Designing a nanobody against Yersinia pestis TusE

Target, the sulfurtransferase TusE: MLEFEGRIIDTDAQGYLKNSTDWSEALAPVLAEQEGITLTEPHWEVVRFVRAFYQEFNTSPAIRMLVKAMAQKYGEEKGNSRYLYRLFPKGPAKQATKIAGLPKPVKCI

Starting nanobody: QVQLVESGGGMVQPGGSLRLSCAASGFTADEDLQSWVRRAPGKGPEWVSVIFGDDADTSYADSVEGRFTISRDNAKNTLYLQMNSLKPEDTALYYCARLDLYPEDFKPYWGQGTQVTVSS

A model of the two together, with the target as the first chain:
């Protein structure tokens, strides 16, 4: 659990939101701080993609899909594993999904 | 105007095959994420398959891998799902879905769906 704006936000032991509707753009920086990450615009580019992907397909993207999508939209300098791991050191797919307020990924796609 | 129109659904016996089509019109990019998503009775949406990129990179849900094949014909702006060895649990409303990566806020599109019913 974590406290945000006077509310208790229900999270699992790994920091994933239990209810995705509790997520907001204002909550995302708090989730990121729990991961040791200060959100910047480059992080938001990935987080926005992960949220859009989940809302469309009801699943979260794995690193291979993140790399391809970032490369297509922003170019090879942002569409590579090295760049993404620099933004999300403990795993881009895992950390971006958590910060996006989405369920823990069950299967990579 | 942007449209996705699914077709090819129907009733089939277990072990049978169907090919779904999704005709796209009004799109300006051929390389968006293109996917099939299904909704079985009483269940939420389930992602089935995706095709993406110039290289037509594909991925499948575990439940359909080895049985279903996603493909596309960019000249006809049409997405396909070949469904083989169909099972009763494949019964669902099948939607084609597209995620346009060009806009800053990413633009989702999906059609109205086509019904697939697998029963004896």
């Amino acid at each position: 659990m974590l406290e945000f704006e006077g509310r208790i936000i229900d999270t699992d032991a790994q920091g994933y939101l239990k209810n995705s509707t509790d997520w907001s753009e204002a909550l995302a920086p708090v989730l990121a701080e729990q991961e040791g990450i200060t959100l910047t615009e480059p992080h938001w580019e990935v987080v926005r993609f992960v949220r859009a992907f989940y809302q469309e397909f009801n699943t979260s993207p794995a690193i291979r899909m993140l790399v391809k999508a970032m490369a297509q939209k922003y170019g090879e300098e942002k569409g590579n594993s090295r760049y993404l791991y620099r933004l999300f050191p403990k795993g881009p797919a895992k950390q971006a999904t958590k910060i996006a307020g989405l369920p823990k990924p069950v299967k990579c796609i | 105007q942007v449209q996705l129109v699914e077709s090819g659904g129907g009733m089939v016996q277990p072990g049978g095959s169907l090919r779904l089509s999704c005709a796209a019109s009004g799109f300006t990019a051929d390389e968006d994420l293109q996917s099939w998503v299904r909704r079985a009775p009483g269940k939420g949406p389930e992602w089935v398959s995706v095709i993406f990129g110039d290289d037509a990179d594909t991925s499948y849900a575990d439940s359909v891998e080895g049985r279903f094949t996603i493909s596309r014909d960019n000249a006809k702006n049409t997405l396909y799902l070949q469904m083989n060895s169909l099972k009763p649990e494949d019964t669902a409303l099948y939607y084609c879905a597209r995620l346009d990566l060009y806009p800053e806020d990413f633009k989702p599109y999906w059609g109205q769906g086509t019904q697939v019913t697998v029963s004896s």

Every structure and effect described here comes from computer prediction of the interface, not from measurement.

1. The first design makes four substitutions in the binder: Leu33→Trp, Phe52→Leu, Ala97→His and Glu104→Asp. It scores below the starting nanobody, which remains the baseline. Leu33 in CDR1 originally lies against target Phe49, Phe53, Phe57 and Met65, and Ala97 in CDR3 also meets that Phe57. Larger rings might crowd this patch, but the new complex is too uncertain to tell.

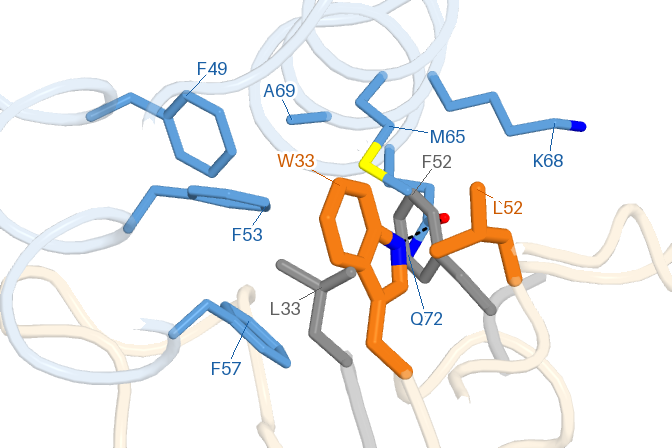
Leu33→Trp and Phe52→Leu near target Phe49, Phe57 and Met65, with old side chains gray, new ones orange and target residues blue. Each close-up shows one of several predicted models, with close polar atoms joined by dashes; a bond that most other predictions lack is treated as absent in the text.

2. With Glu31→Lys, Leu33→Ile, Phe52→Leu and Phe106→Tyr, predicted affinity increases, and all four enter the baseline. The first three actually reduce contact, with Lys31 giving up hydrogen bonds to target Gln72. Tyr106 in CDR3 keeps the same target neighbors, Arg48, Phe49, Ala52 and Lys73, and its hydroxyl may suit this partly polar site. The binder's backbone also gains hydrogen bonds to target Arg64 and Glu56.

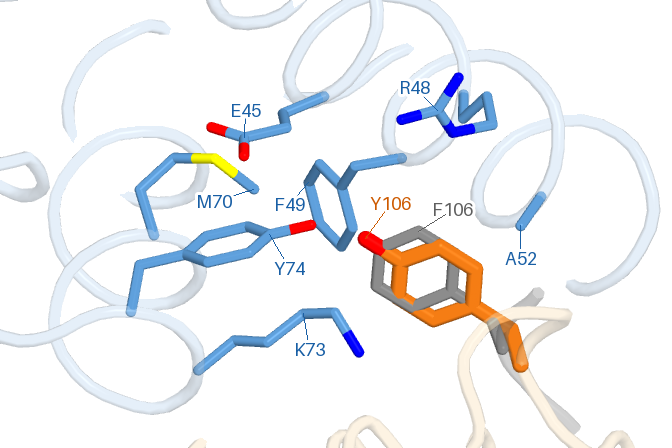
Phe106→Tyr among target Arg48, Phe49, Ala52 and Lys73.

3. Ser35→Val, Tyr102→Asn and Tyr106→Val are predicted to destabilize the complex greatly. Val106 no longer reaches target Arg48 or Lys73, and position 102 loses its backbone hydrogen bond to that lysine. The binder shifts, pulling its Ile33 off the target's three phenylalanines.

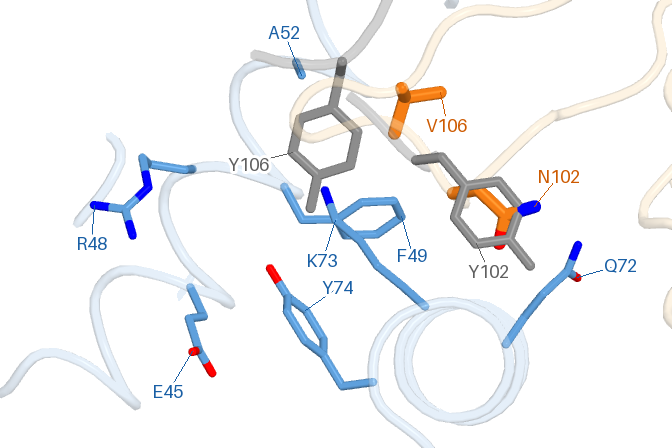
Tyr106→Val and Tyr102→Asn with target Arg48, Phe49, Gln72 and Lys73.

4. The design carrying Val50→Leu, Arg98→Tyr, Pro103→Trp and Tyr106→Ile is far less likely to bind, by the model. In the baseline, Val50 touches target Met65, while the backbones of Arg98 and Pro103 bond to target Glu56 and Lys73. No reliable arrangement emerges, so the cause stays open.

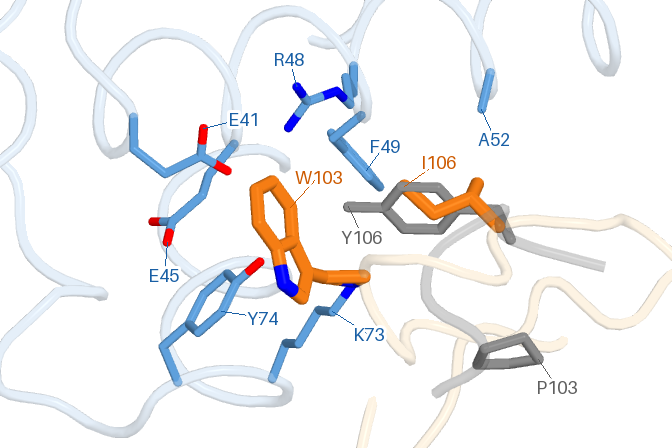
Tyr106→Ile and Pro103→Trp beside target Arg48, Phe49 and Lys73.

5. After Ala29→Asp, Asp57→Thr and Tyr106→Phe, computed binding goes down. Position 29 has no lasting contact in either form. Thr57 in CDR2 still touches target Lys68 but cannot form the aspartate's salt bridge. Phe106 keeps the tyrosine's neighbors, while hydrogen bonds to target Asn58 and Arg64 disappear elsewhere.

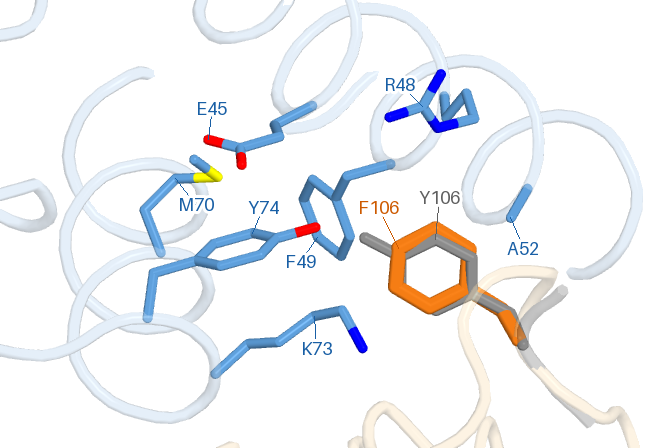
Tyr106→Phe with target Glu45, Arg48, Phe49 and Lys73.

6. Ile33→Tyr, Tyr106→Met and Pro108→His together score far below the baseline. They put a bulky polar ring where Ile33 meets the target's phenylalanines and remove the ring beside target Arg48. Either could disturb the fit, but the model cannot place this binder dependably.

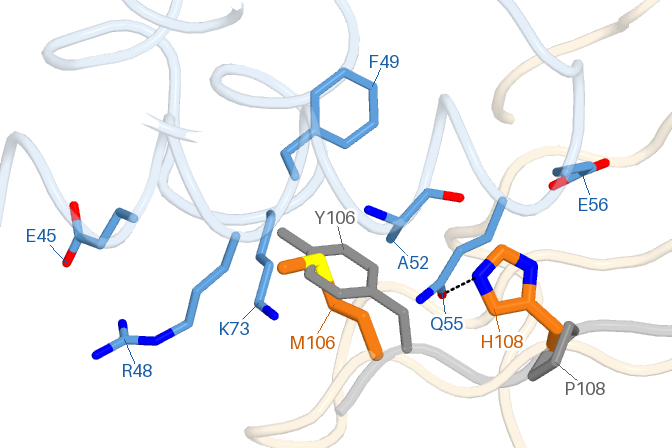
Tyr106→Met and Pro108→His near target Arg48, Phe49 and Glu56.

7. With Lys31→Asn, Ile33→Leu, Leu52→Phe and Asp57→Thr, predicted affinity decreases sharply. Asn31 gains a hydrogen bond to the backbone of target Gln72, and binder Asp54 takes over the salt bridge to target Lys68. However, binder positions 33 and 97 both lose target Phe57, which may outweigh those polar gains.

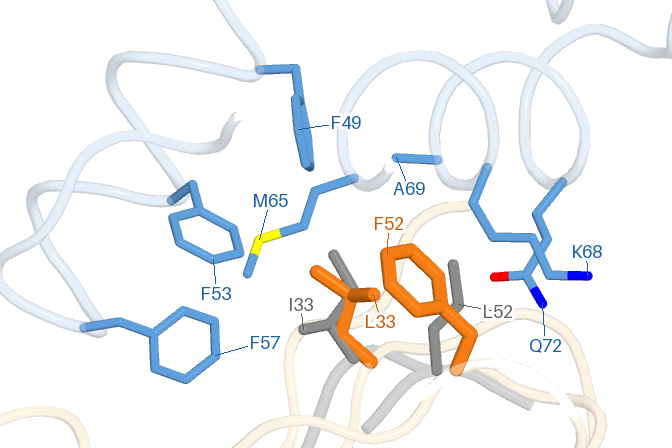
Leu52→Phe and Ile33→Leu facing target Phe53, Phe57, Met65 and Lys68.

8. Leu52→Phe, Thr58→Pro, Leu99→Met and Tyr102→Gly leave computed binding about level, and none is kept. The flexible Met99 reaches all three target phenylalanines, whereas Pro58 loses the backbone hydrogen bond to target Arg64, so the effects may cancel. Gly102 still bonds to target Lys73, since a backbone contact needs no side chain.

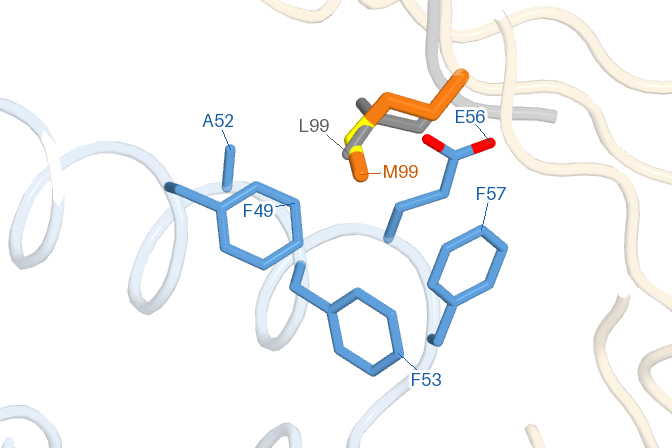
Leu99→Met against target Phe49, Ala52, Phe53 and Phe57.

9. Combining Ala29→Asp, Asp32→Tyr, Thr58→Ala and Tyr106→Phe is predicted to destabilize the complex. Positions 29 and 32 have little or no contact before or after. Ala58 loses the backbone bond to target Arg64 and, although Phe106 keeps its neighbors, binder Ala97 parts from target Glu56 and Phe57.

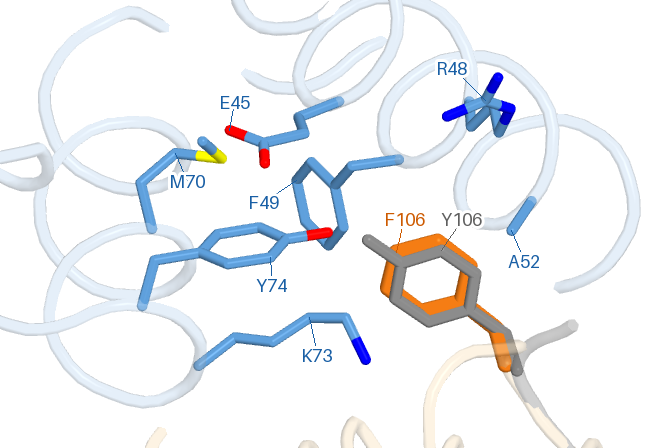
Tyr106→Phe beside target Arg48, Phe49 and Ala52.

10. Ile33→Leu, Leu99→Met and Tyr106→Phe make the nanobody less likely to bind, by the model. All three positions retain their target partners, so their contacts do not explain the drop. The losses lie elsewhere, including binder Leu52 against target Met65 and the backbone bond from binder Pro45 to target Asn58.

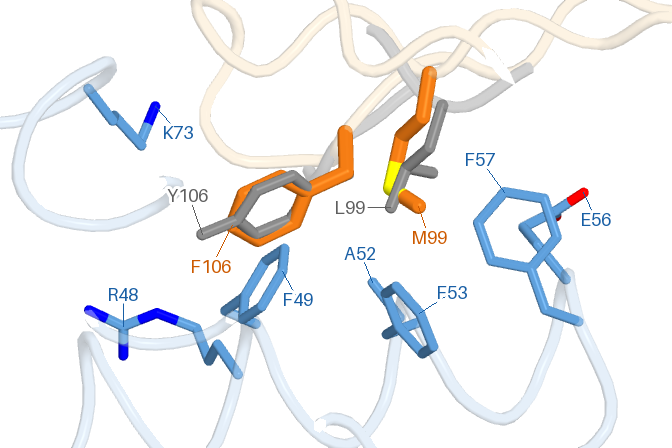
Tyr106→Phe and Leu99→Met with target Phe49, Ala52 and Phe57.

11. The design with Lys31→Tyr, Ala97→Asn, Tyr102→Lys and Tyr106→Phe scores below the baseline. Tyr31 rests on target Gln72 and Asn97 hydrogen-bonds to target Glu56, but binder Ile33 loses target Phe53 and Phe57. Contacts with polar residues seem a poor exchange for hydrophobic packing.

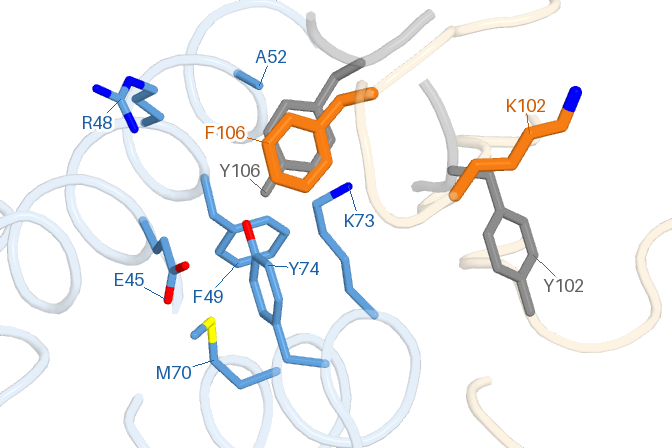
Tyr106→Phe and Tyr102→Lys near target Phe49, Lys73 and Tyr74.

12. For Asp55→Gln, Tyr102→Gln and Tyr106→Phe, computed binding goes down. Position 55 only grazes target Lys68 either way. Gln102 loses the backbone bond to target Lys73, and Phe106 loses target Arg48. Every return to Phe106 so far has fared worse, suggesting that the hydroxyl matters, though it is never removed alone.

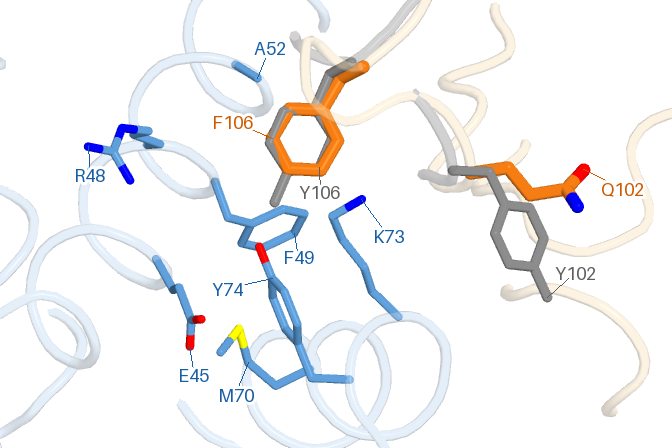
Tyr106→Phe and Tyr102→Gln near target Arg48, Phe49 and Lys73.

13. Asp32→Leu, Ile33→Val, Ser35→Thr and Val50→Tyr are predicted to destabilize the complex severely. The last three alter residues facing the target's phenylalanines and Met65. Val33 may be too short or Tyr50 too large, but there is no trustworthy structure to check this against.

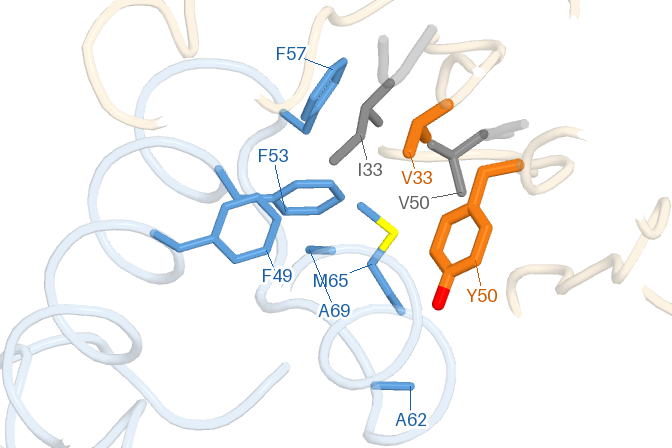
Ile33→Val and Val50→Tyr with target Phe49, Phe53, Phe57 and Met65.

14. Asp57→Thr, Thr58→Ile, Glu104→Gly and Pro108→Gly are predicted to stabilize the complex, and they join the baseline. Thr57 gives up the salt bridge but touches both target Met65 and Lys68. Ile58 preserves the backbone bond to target Arg64, which the earlier Thr57 designs lose. The glycines hardly meet the target but may let CDR3 settle differently. Elsewhere, binder Val50 gains target Phe53 and Phe57.

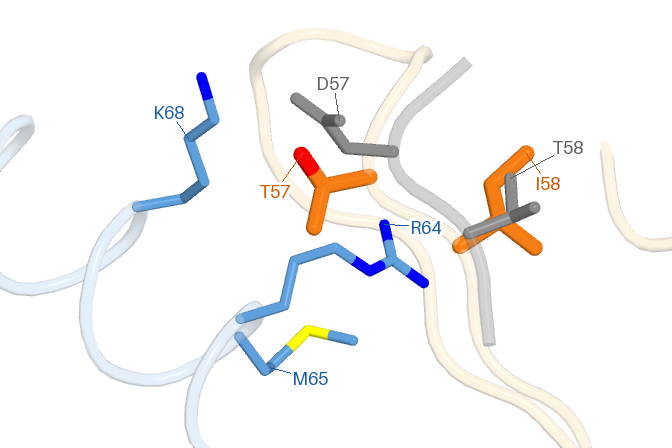
Asp57→Thr and Thr58→Ile beside target Arg64, Met65 and Lys68.

15. With Ser35→Met, Leu52→Trp, Thr57→Gln and Tyr106→Val, the design scores far below the new baseline. Trp52 and Gln57 engage target Arg64 in place of Lys68, and Val106 loses target Arg48 and Lys73. As in the other Val106 design, the binder shifts and its Ile33 leaves target Phe49 and Phe53.

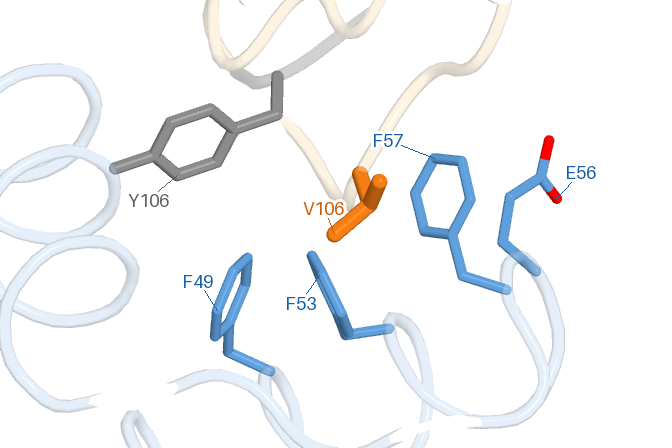
Tyr106→Val near target Phe49, Phe53 and Phe57, with the old binder overlaid on the new pose.

16. After Ile33→Trp, Leu52→Glu and Ala97→Ile, predicted affinity is essentially unchanged, and the baseline stands. Trp33 keeps the target's phenylalanines and extends to its Met65, Lys68, Ala69 and Gln72. Glu52 forms a salt bridge with target Arg64, and Ile97 keeps the alanine's partners. Binder Val50 and Thr57 both lose target Met65, so the tryptophan may largely be taking over its neighbors' surface.

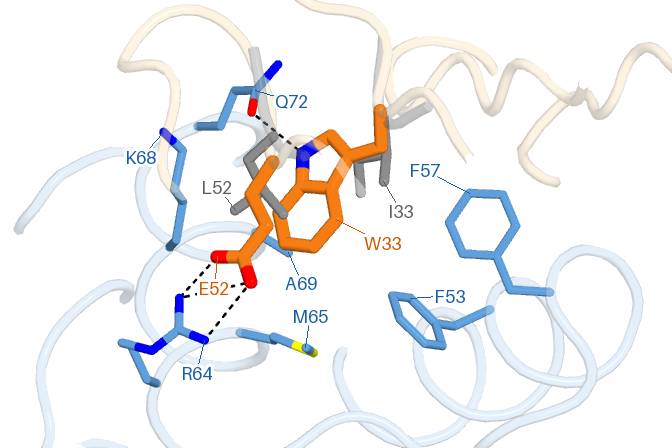
Ile33→Trp and Leu52→Glu among target Phe53, Arg64, Met65 and Gln72.

17. With Asp32→Tyr, Ile33→Leu and Tyr102→Gly, computed binding goes up, and all three are kept. Leu33 covers the target's three phenylalanines and adds its Met65, a reach it lacks in designs 7 and 10, so its value probably depends on context. Gly102 bonds to target Lys73 through its own backbone, and binder Leu101 regains target Ala69. Tyr32 makes no persistent contact.

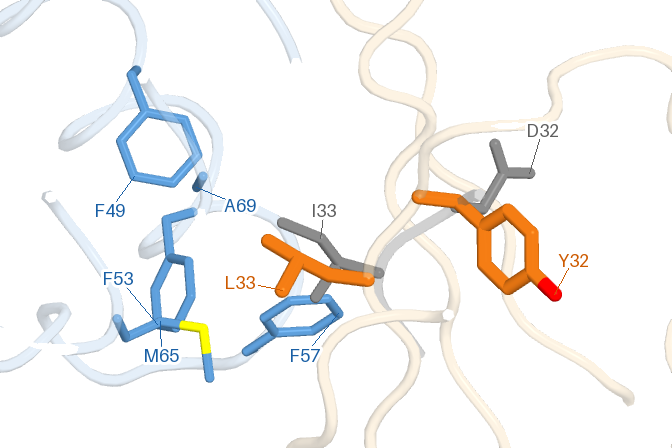
Ile33→Leu and Asp32→Tyr with target Phe49, Phe53, Phe57 and Met65.

Design 17 is the best overall, with a confidently modelled interface, and it scores far above the start. It accumulates the substitutions of designs 2, 14 and 17, which return position 33 to leucine.

Final nanobody: QVQLVESGGGMVQPGGSLRLSCAASGFTADKYLQSWVRRAPGKGPEWVSVILGDDATISYADSVEGRFTISRDNAKNTLYLQMNSLKPEDTALYYCARLDLGPGDYKGYWGQGTQVTVSS

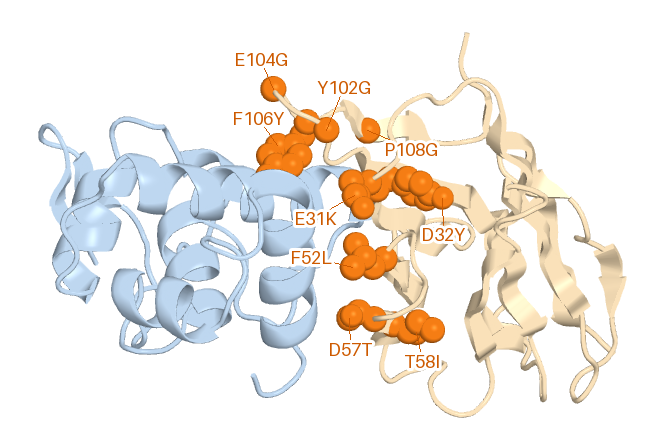
The whole final complex, with the target pale blue, the binder pale orange and side chains that differ from the start as orange spheres.

The predictions favor a binder that covers target Phe49, Phe53, Phe57 and Met65 with hydrophobic side chains. Binder Leu33, Val50, Leu52, Leu99 and Leu101 supply most of this surface, helped by framework Val37 and Trp47. Extra bulk, as with Trp33, can be tolerated but brings no evident gain.

Around that patch, they favor tyrosine at binder position 106, against target Arg48 and Lys73, and backbone hydrogen bonds to that lysine, for which glycine suffices at binder positions 102 and 104. Binder Thr57 lies along target Arg64, Met65 and Lys68, while the binder's acidic Asp62 and Glu65 pair with target Lys107.

They disfavor replacing binder Tyr106, especially with a nonaromatic residue, and every design that enlarges binder Ser35 or Val50 scores far below its baseline. Because the substitutions always come in groups, these preferences remain inferences about combinations.